Side-chain replacements in a minibinder against a bacterial HTH domain protein

The target was an HTH cro/C1-type domain-containing protein from Microbacteriaceae.

Target sequence: MQTNDSSQDGVILSIELLRIARGMTRKDLAEKLGKDQFWIGHRMNNRVMFKFHEIEAIAAAFGLTIEQFLAVPDAIPQPMQAVAS

Starting binder sequence: SVEEDLRRLAERIEAVADGEGTAEDVLRAVDRLLEHPRVRGASRRFRRPVNVFRRVERALEAAGMKEGLQQARKDLREDHRAFIEEALEALQ

Predicted starting complex, target first:
């Protein structure tokens, strides 16, 4: 199963907020997942939709549950500085 | 023309990366481009990443994260540059 357009945007937003808060490049995240910059780039530019197991792996890479990971964008205009810990 | 609107979009993205433009300027350029029937179906590649960028930008501004904000603006350029260049070449 893969995301639809609405949930894809939310996943991308969570990734960007968390990785930037932790000082990570997109390449750094991809490598932590055992992937390369093409894998992450194709998903960030909407060429490829995230599959559910990929979202699970990303949340785990940040040390979060899926629910915590997906909730990060709800903090506009107050980004989740605490998620960096 | 599609070519003119693609070049305008590229210019607005570069302006954001340089700290001189806004996501709203980019979205206006995208919306003008998407009025062309030939490219109307490309909203996934043109508009959606800019909308996500705008939300990231707002969050980082609210957090006072200047270095992260500068990086996000450069990431917007990298996300779109090759795609726009390919589209422009295809129209020549």
């Amino acid at each position: 199963m893969q995301t639809n357009d609405s949930s894809q945007d939310g996943v991308i937003l969570s990734i960007e907020l968390l990785r930037i808060a932790r000082g990570m490049t997109r390449k750094d995240l991809a490598e932590k997942l055992g992937k390369d910059q093409f894998w992450i780039g194709h998903r960030m530019n909407n060429r490829v939709m995230f599959k559910f197991h990929e979202i699970e792996a990303i949340a785990a890479a940040f040390g979060l549950t899926i629910e915590q990971f997906l909730a990060v964008p709800d903090a506009i205009p107050q980004p989740m500085q605490a998620v960096a810990s | 023309s599609v070519e003119e609107d693609l070049r305008r979009l590229a210019e607005r993205i570069e302006a954001v990366a340089d700290g001189e433009g806004t996501a709203e300027d980019v979205l206006r350029a995208v919306d003008r481009l998407l009025e062309h029937p030939r490219v109307r179906g490309a909203s996934r590649r043109f508009r959606r990443p800019v909308n996500v960028f705008r939300r990231v930008e707002r969050a980082l501004e609210a957090a006072g994260m200047k270095e992260g904000l500068q990086q996000a603006r450069k990431d917007l350029r990298e996300d779109h540059r090759a795609f726009i260049e390919e589209a422009l070449e295809a129209l020549q």

All structures and binding effects described here were computed, and none came from measurements.

Trial 1 introduced Gly41Asp + Gln70Lys. In comparison to the starting design, this binder showed a large gain in predicted affinity. Neither position 41, in helix 3, nor position 70, in helix 4, made steady contact with the target before or after. Elsewhere, binder Val52 gained packing against target Leu13, while binder Val56 left target Glu16 and met Leu17. Replacing a flexible glycine may have steadied helix 3, but the contacts did not explain so large an effect. Both replacements were kept, and this design became the baseline.

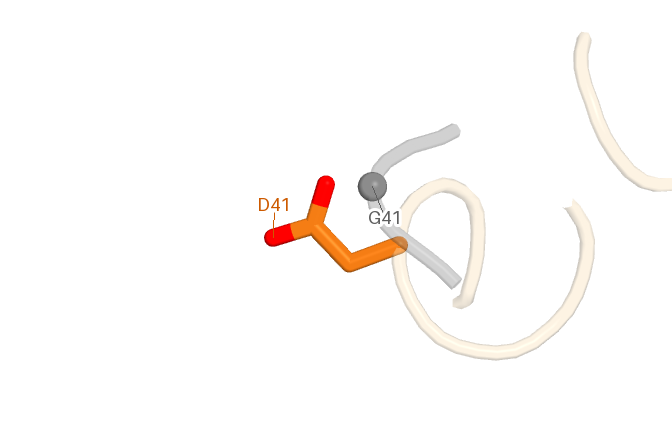
Gly41Asp, with the old binder laid onto the new pose, the old residue gray and the new one orange; target residues, blue in these close-ups, are too distant to be drawn here. Here and below, any dashes link polar atoms that lie close in one sampled model; a bond that most other predictions lack is treated as absent in the text.

In trial 2, the Arg48Leu + Ala59Glu variant was predicted to associate with the target less readily than the baseline. Binder Arg48, in helix 3, had formed salt bridges with target Asp5 and Asp9 and hydrogen bonds to Asn46 and the Asp5 backbone. Leucine packed against target Gln8, Asp9 and Asn46 but could supply none of those polar bonds. Farther along the helix, Glu59 put a charge against the hydrophobic target Leu17, which alanine had only grazed. Either change could have been costly, and neither was kept.

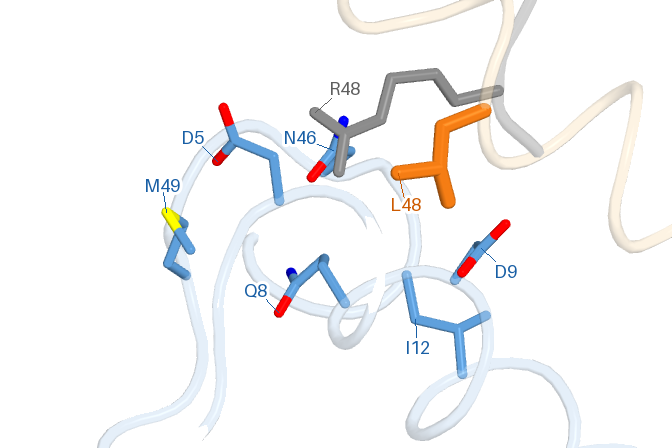
Arg48Leu beside target Asp5, Gln8, Asp9 and Asn46.

Trial 3 tested Arg45Trp + Arg48Trp, which ranked far below the baseline in predicted binding. Binder Arg45, in helix 3, had hydrogen-bonded through its backbone to target Asn46, although its charge lay near target Arg47. The variant could not be placed reliably, so its contacts were unknown. Any relief of that repulsion was probably outweighed by the loss of the Arg48 salt bridges or the bulk of the tryptophans. The pair was discarded.

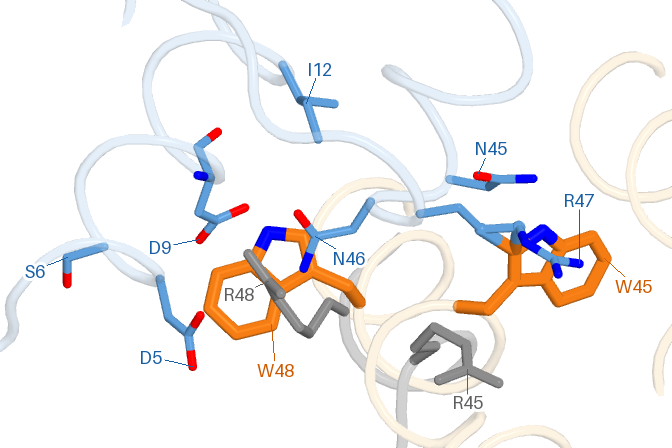
Arg45Trp + Arg48Trp near target Asp5, Asp9, Asn46 and Arg47.

Trial 4 made Arg55Tyr + Asp79Glu, which, according to the model, likely diminished binding greatly. Binder Arg55, in helix 3, had packed against target Leu13, and binder Asp79, in helix 4, had formed a salt bridge with target Arg26. No dependable bound structure emerged. A rigid ring may have fitted less well than the flexible arginine, or the longer glutamate may have misplaced its charge. The baseline stood.

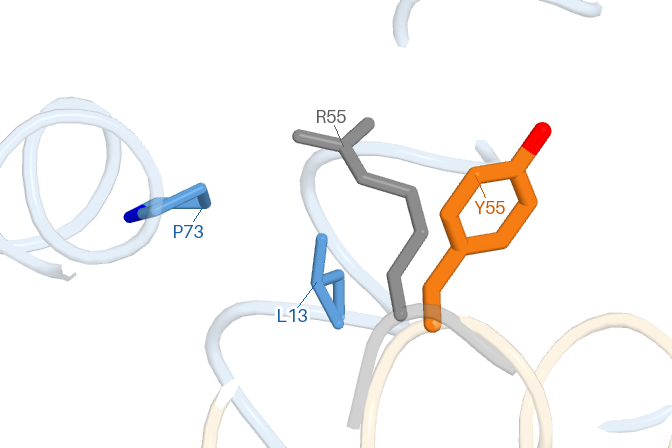
Arg55Tyr with target Leu13 and Pro73.

Trial 5 brought Val56Gly + Glu86Arg, and predicted binding deteriorated sharply against the baseline. Binder Val56 had rested on target Leu17, and binder Glu86, in helix 4, had paired with target Arg47. The variant's position on the target was uncertain, but chemistry suggested two liabilities. Glycine removed a hydrophobic side chain and tends to loosen helices, while arginine put a positive charge where a negative one had complemented the target. Both were dropped.

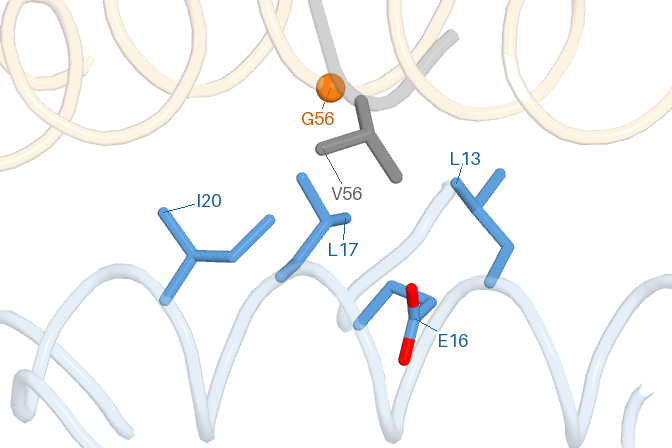
Val56Gly opposite target Leu13, Glu16, Leu17 and Ile20.

In trial 6, the binder carrying Asp75Glu + Asp79Ser showed a large loss of predicted affinity relative to the baseline. Binder Asp75, in helix 4, had formed a salt bridge with target Arg19 and packed against Arg26, despite lying near the like charge of Glu16. Glutamate lengthened this side chain, while serine removed the charge with which binder Asp79 had engaged target Arg26. A poorer match to these arginines was plausible, though no trustworthy complex was available to confirm it. The baseline was retained.

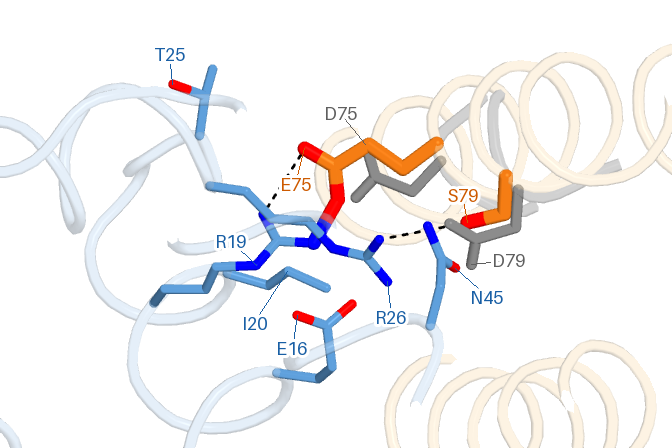
Asp75Glu + Asp79Ser near target Glu16, Arg19 and Arg26.

The trial 7 variant, Arg58Tyr + Asp75Tyr, was expected to associate far less readily than the baseline. Binder Arg58, in helix 3, had packed against target Pro79, and binder Asp75 had paired with target Arg19. The model found no convincing placement for the variant. A neutral tyrosine at 75 could not preserve the salt bridge, which offered a likely reason, although Tyr58 may also have contributed. Neither was carried forward.

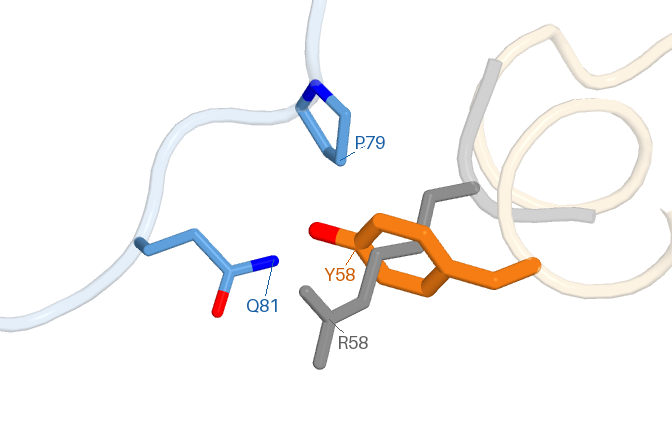
Arg58Tyr near target Pro79 and Gln81, with the variant laid onto the earlier design's pose.

Trial 8 combined Met65Leu + Glu86Tyr, and the prediction placed it far below the baseline. Binder Met65, in the loop between helices 3 and 4, had packed against target Ala21, whereas the shorter, branched leucine made no steady contact. Binder Tyr86 lay against target Arg47 without the salt bridge that glutamate had made. Lost reach and lost charge pairing could each have mattered, and the pair was set aside.

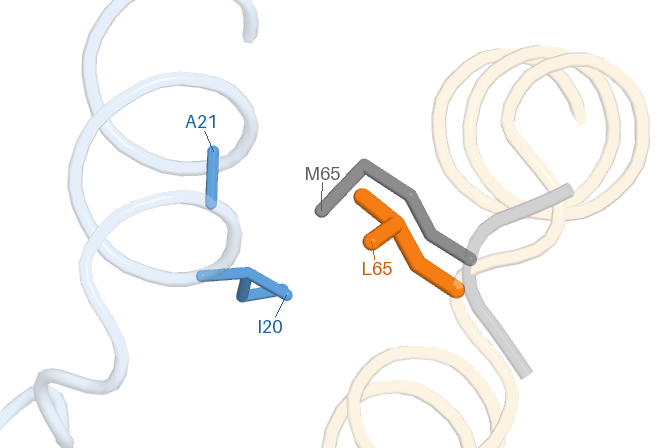
Met65Leu beside target Ile20 and Ala21.

Trial 9 introduced Ala15Arg + Pro49Val, which the model indicated would likely enhance binding over the baseline. Position 15, in helix 1, had no steady target contact in either form. In helix 3, binder Pro49 had only brushed target Met44 and Asn46, but valine packed against Asn45. Binder Val52 also gained contact with target Asp9, and binder Val56 regained target Glu16. Valine restored the backbone NH that proline lacks and may have seated the helix better, though its effect was not separated from that of Arg15. Both replacements entered the baseline.

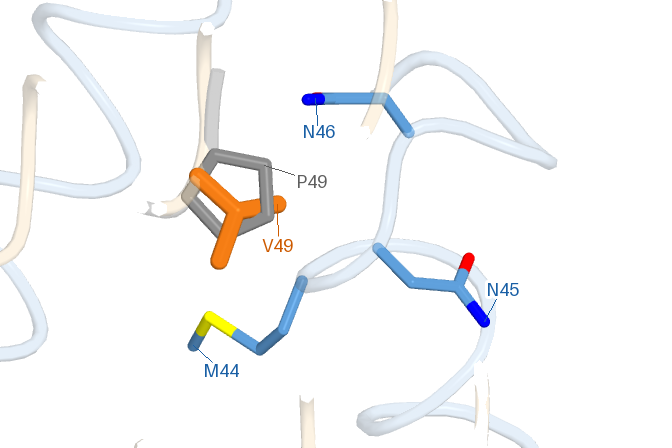
Pro49Val with target Met44, Asn45 and Asn46.

With Ala59Glu + Asp79Pro in trial 10, predicted binding fell relative to the new baseline. Binder Ala59 had packed against target Ile76, whereas glutamate again lay against target Leu17, a poor partner for a charge. Pro79 made only glancing contact with target Arg26 and Asn45, and risked distorting helix 4. Binder Glu78 took over the salt bridge to target Arg26, but binder Asp75 lost its packing there. The substitute bridge apparently did not compensate, and both replacements were dropped.

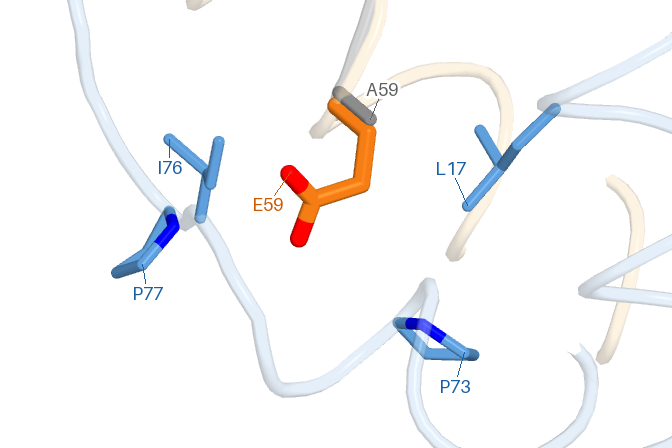
Ala59Glu among target Leu17, Pro73, Ile76 and Pro77.

In trial 11, the binder carrying Ile13Val + Lys74Ala showed essentially the same predicted affinity as the baseline. These positions, in helices 1 and 4, made no steady contact with the target before or after, which probably explained why smaller side chains were tolerated. The baseline was left unchanged.

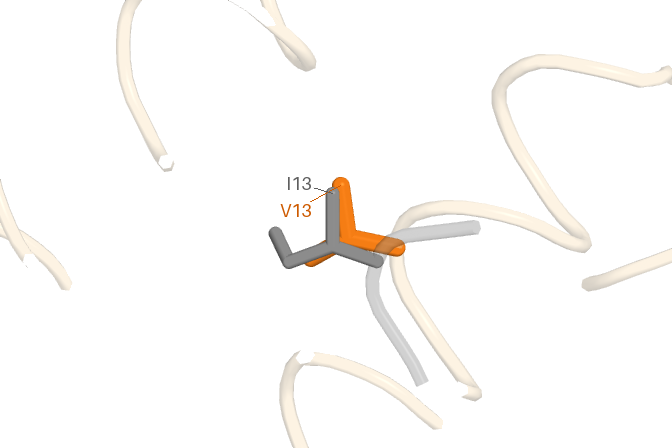
Ile13Val, with no target residue close enough to be drawn.

Trial 12 tested Val49Tyr + Arg55Val, a variant predicted to associate less readily than the baseline. Tyr49 exchanged valine's contact with target Asn45 for packing on Ile12 and a hydrogen bond to Arg26. Binder Val55 still met target Leu13, as arginine had, but binder Asp75 no longer packed against target Arg26. The ring may have disturbed that arginine, or shortening residue 55 may have cost more than the new contacts returned. Neither was kept.

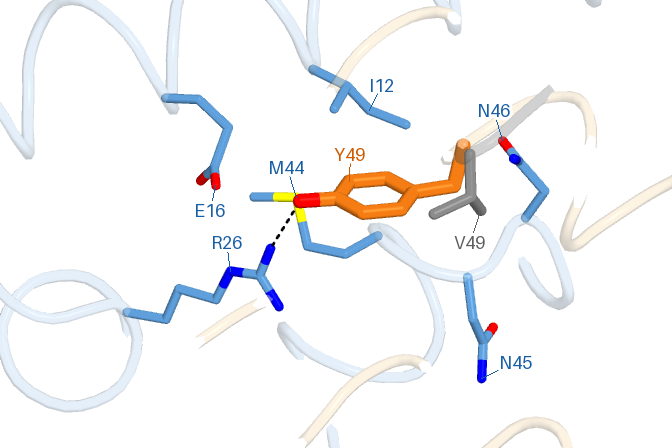
Val49Tyr among target Ile12, Glu16, Arg26 and Asn45.

Trial 13 made Arg45Tyr + Asp75Glu, which ranked below the baseline in computed binding. Tyr45 still packed against target Asn46, but the backbone hydrogen bond to that residue disappeared. Binder Glu75 kept the salt bridge to target Arg19 and remained near Glu16, yet lost the packing against Arg26. Preserving the charge thus did not preserve every contact, and either loss might have explained the decline. The baseline stood.

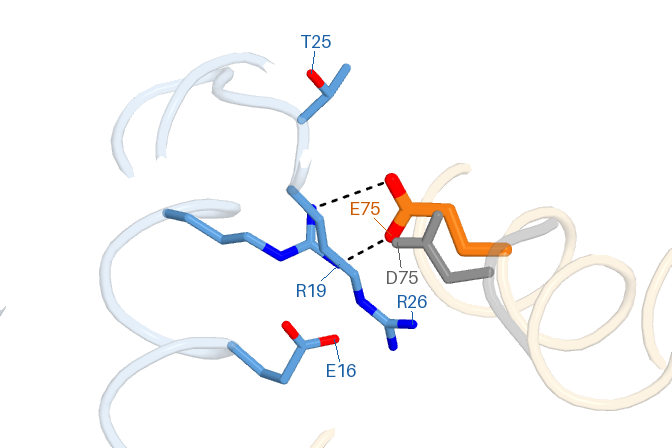
Asp75Glu with target Glu16, Arg19 and Arg26.

In trial 14, the model suggested that Val49Trp + Ala72Val likely weakened binding relative to the baseline. Trp49 packed against target Ile12, Glu16 and Met44 instead of Asn45. In helix 4, Val72 only skimmed target Glu16, Arg19 and Ile20, much as alanine had skimmed Ile20. Helix 3 gained packing on target Leu13 and Leu17, but binder Arg48 lost its hydrogen bond to target Asn46, and binder Asp75 again lost its packing on target Arg26. As with tyrosine, a large ring at 49 seemed to add contacts at the expense of existing ones. The pair was discarded.

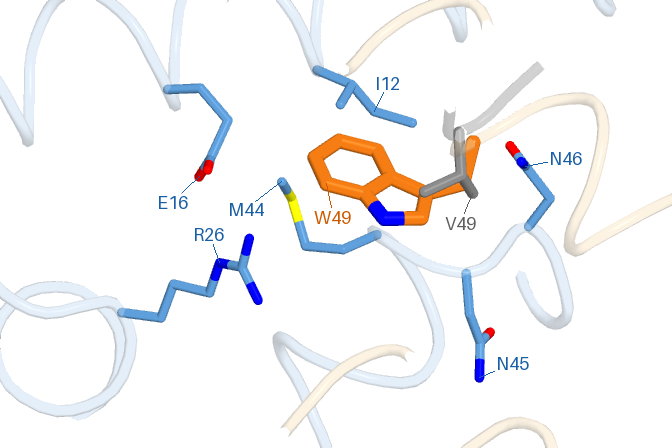
Val49Trp among target Ile12, Glu16, Met44 and Asn45.

Trial 15 combined Arg48Ala + Asp75Tyr, and predicted binding dropped far below the baseline. Ala48 hardly reached target Asp9 and Asn46, giving up all of arginine's salt bridges and hydrogen bonds. Tyr75 packed against target Arg19 and Arg26 and hydrogen-bonded to the Arg26 backbone, but lost the Arg19 salt bridge. Binder Gln71 gained a hydrogen bond to target Arg19, while binder Met65 left target Ala21. Neutral contacts appeared to be poor substitutes for charge pairs, and neither replacement was kept.

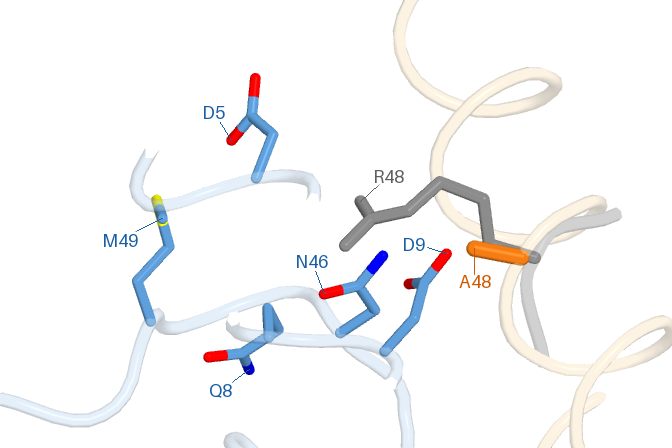
Arg48Ala beside target Asp5, Gln8, Asp9 and Asn46.

In trial 16, the binder carrying Arg48Tyr + Ala72Asp showed lower predicted affinity than the baseline. Tyr48 hydrogen-bonded to target Asp9 and packed against Asp9, Ile12, Asn45 and Asn46, but formed no salt bridges. Asp72 brought a negative charge near target Glu16. The binder shifted, moving its Arg45 away from target Asn46 and against the like-charged Arg47. Lost attraction and added repulsion probably both contributed, and the baseline was retained.

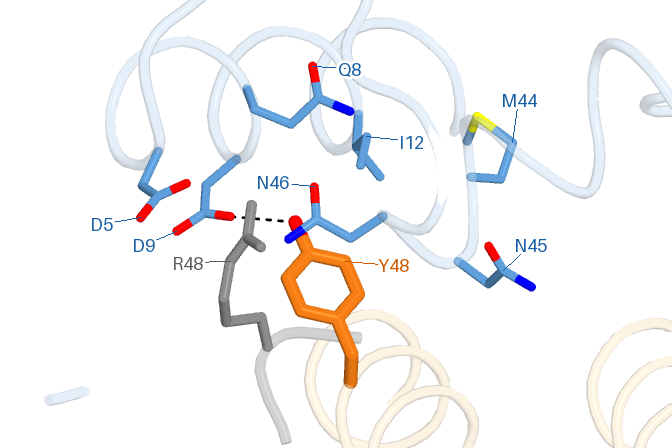
Arg48Tyr with target Asp5, Asp9, Ile12, Asn45 and Asn46.

The trial 17 variant, Glu3Arg + Asn51Arg, was predicted to associate about as readily as the baseline. Neither position 3, in helix 1, nor position 51, in helix 3, held a steady target contact in either form. The added positive charge apparently found no partner, and the replacements were not adopted.

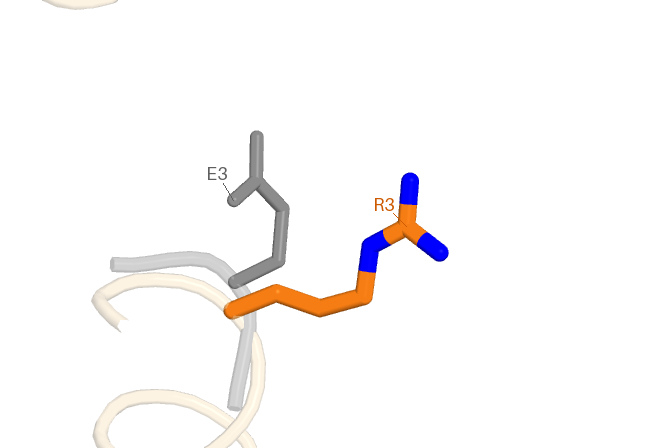
Glu3Arg, with no target residue within drawing range.

The best design overall was that of trial 9, carrying Ala15Arg + Gly41Asp + Pro49Val + Gln70Lys. It was predicted to bind far better than the starting design, and its interface was modelled with confidence.

Final binder sequence: SVEEDLRRLAERIERVADGEGTAEDVLRAVDRLLEHPRVRDASRRFRRVVNVFRRVERALEAAGMKEGLKQARKDLREDHRAFIEEALEALQ

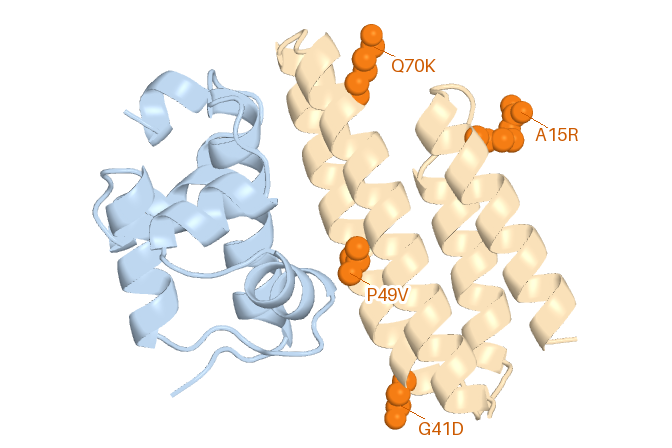
The whole final complex, with the target pale blue, the binder pale orange and the side chains that differ from the start shown as orange spheres.

The predictions favored a binder with a largely hydrophobic center flanked by complementary charges. In the center, binder Val52, Val56, Ala59, Leu60 and the long, flexible Arg55 and Met65 covered target Ile12, Leu13, Leu17, Ile20, Ala21 and Ile76. On one flank, arginine at binder position 48 paired with target Asp5 and Asp9, while binder Arg45 held target Asn46 through its backbone and a compact valine at 49 met target Asn45. On the other, short acidic side chains at binder positions 75 and 79 engaged target Arg19 and Arg26. Binder Glu86 offered a further acid beside target Arg47, although in the final model it only packed there.

The predictions disfavored variants that removed Arg48, altered Asp75, Asp79 or Glu86, put a large ring at 49, shortened residue 55, 56 or 65, or placed an acid at binder position 59 or 72, near target Leu17 or Glu16. Because every trial changed two residues, these preferences remained inferences about individual positions. The largest predicted gain came from Gly41Asp + Gln70Lys, so binder positions outside the contact surface also deserved attention.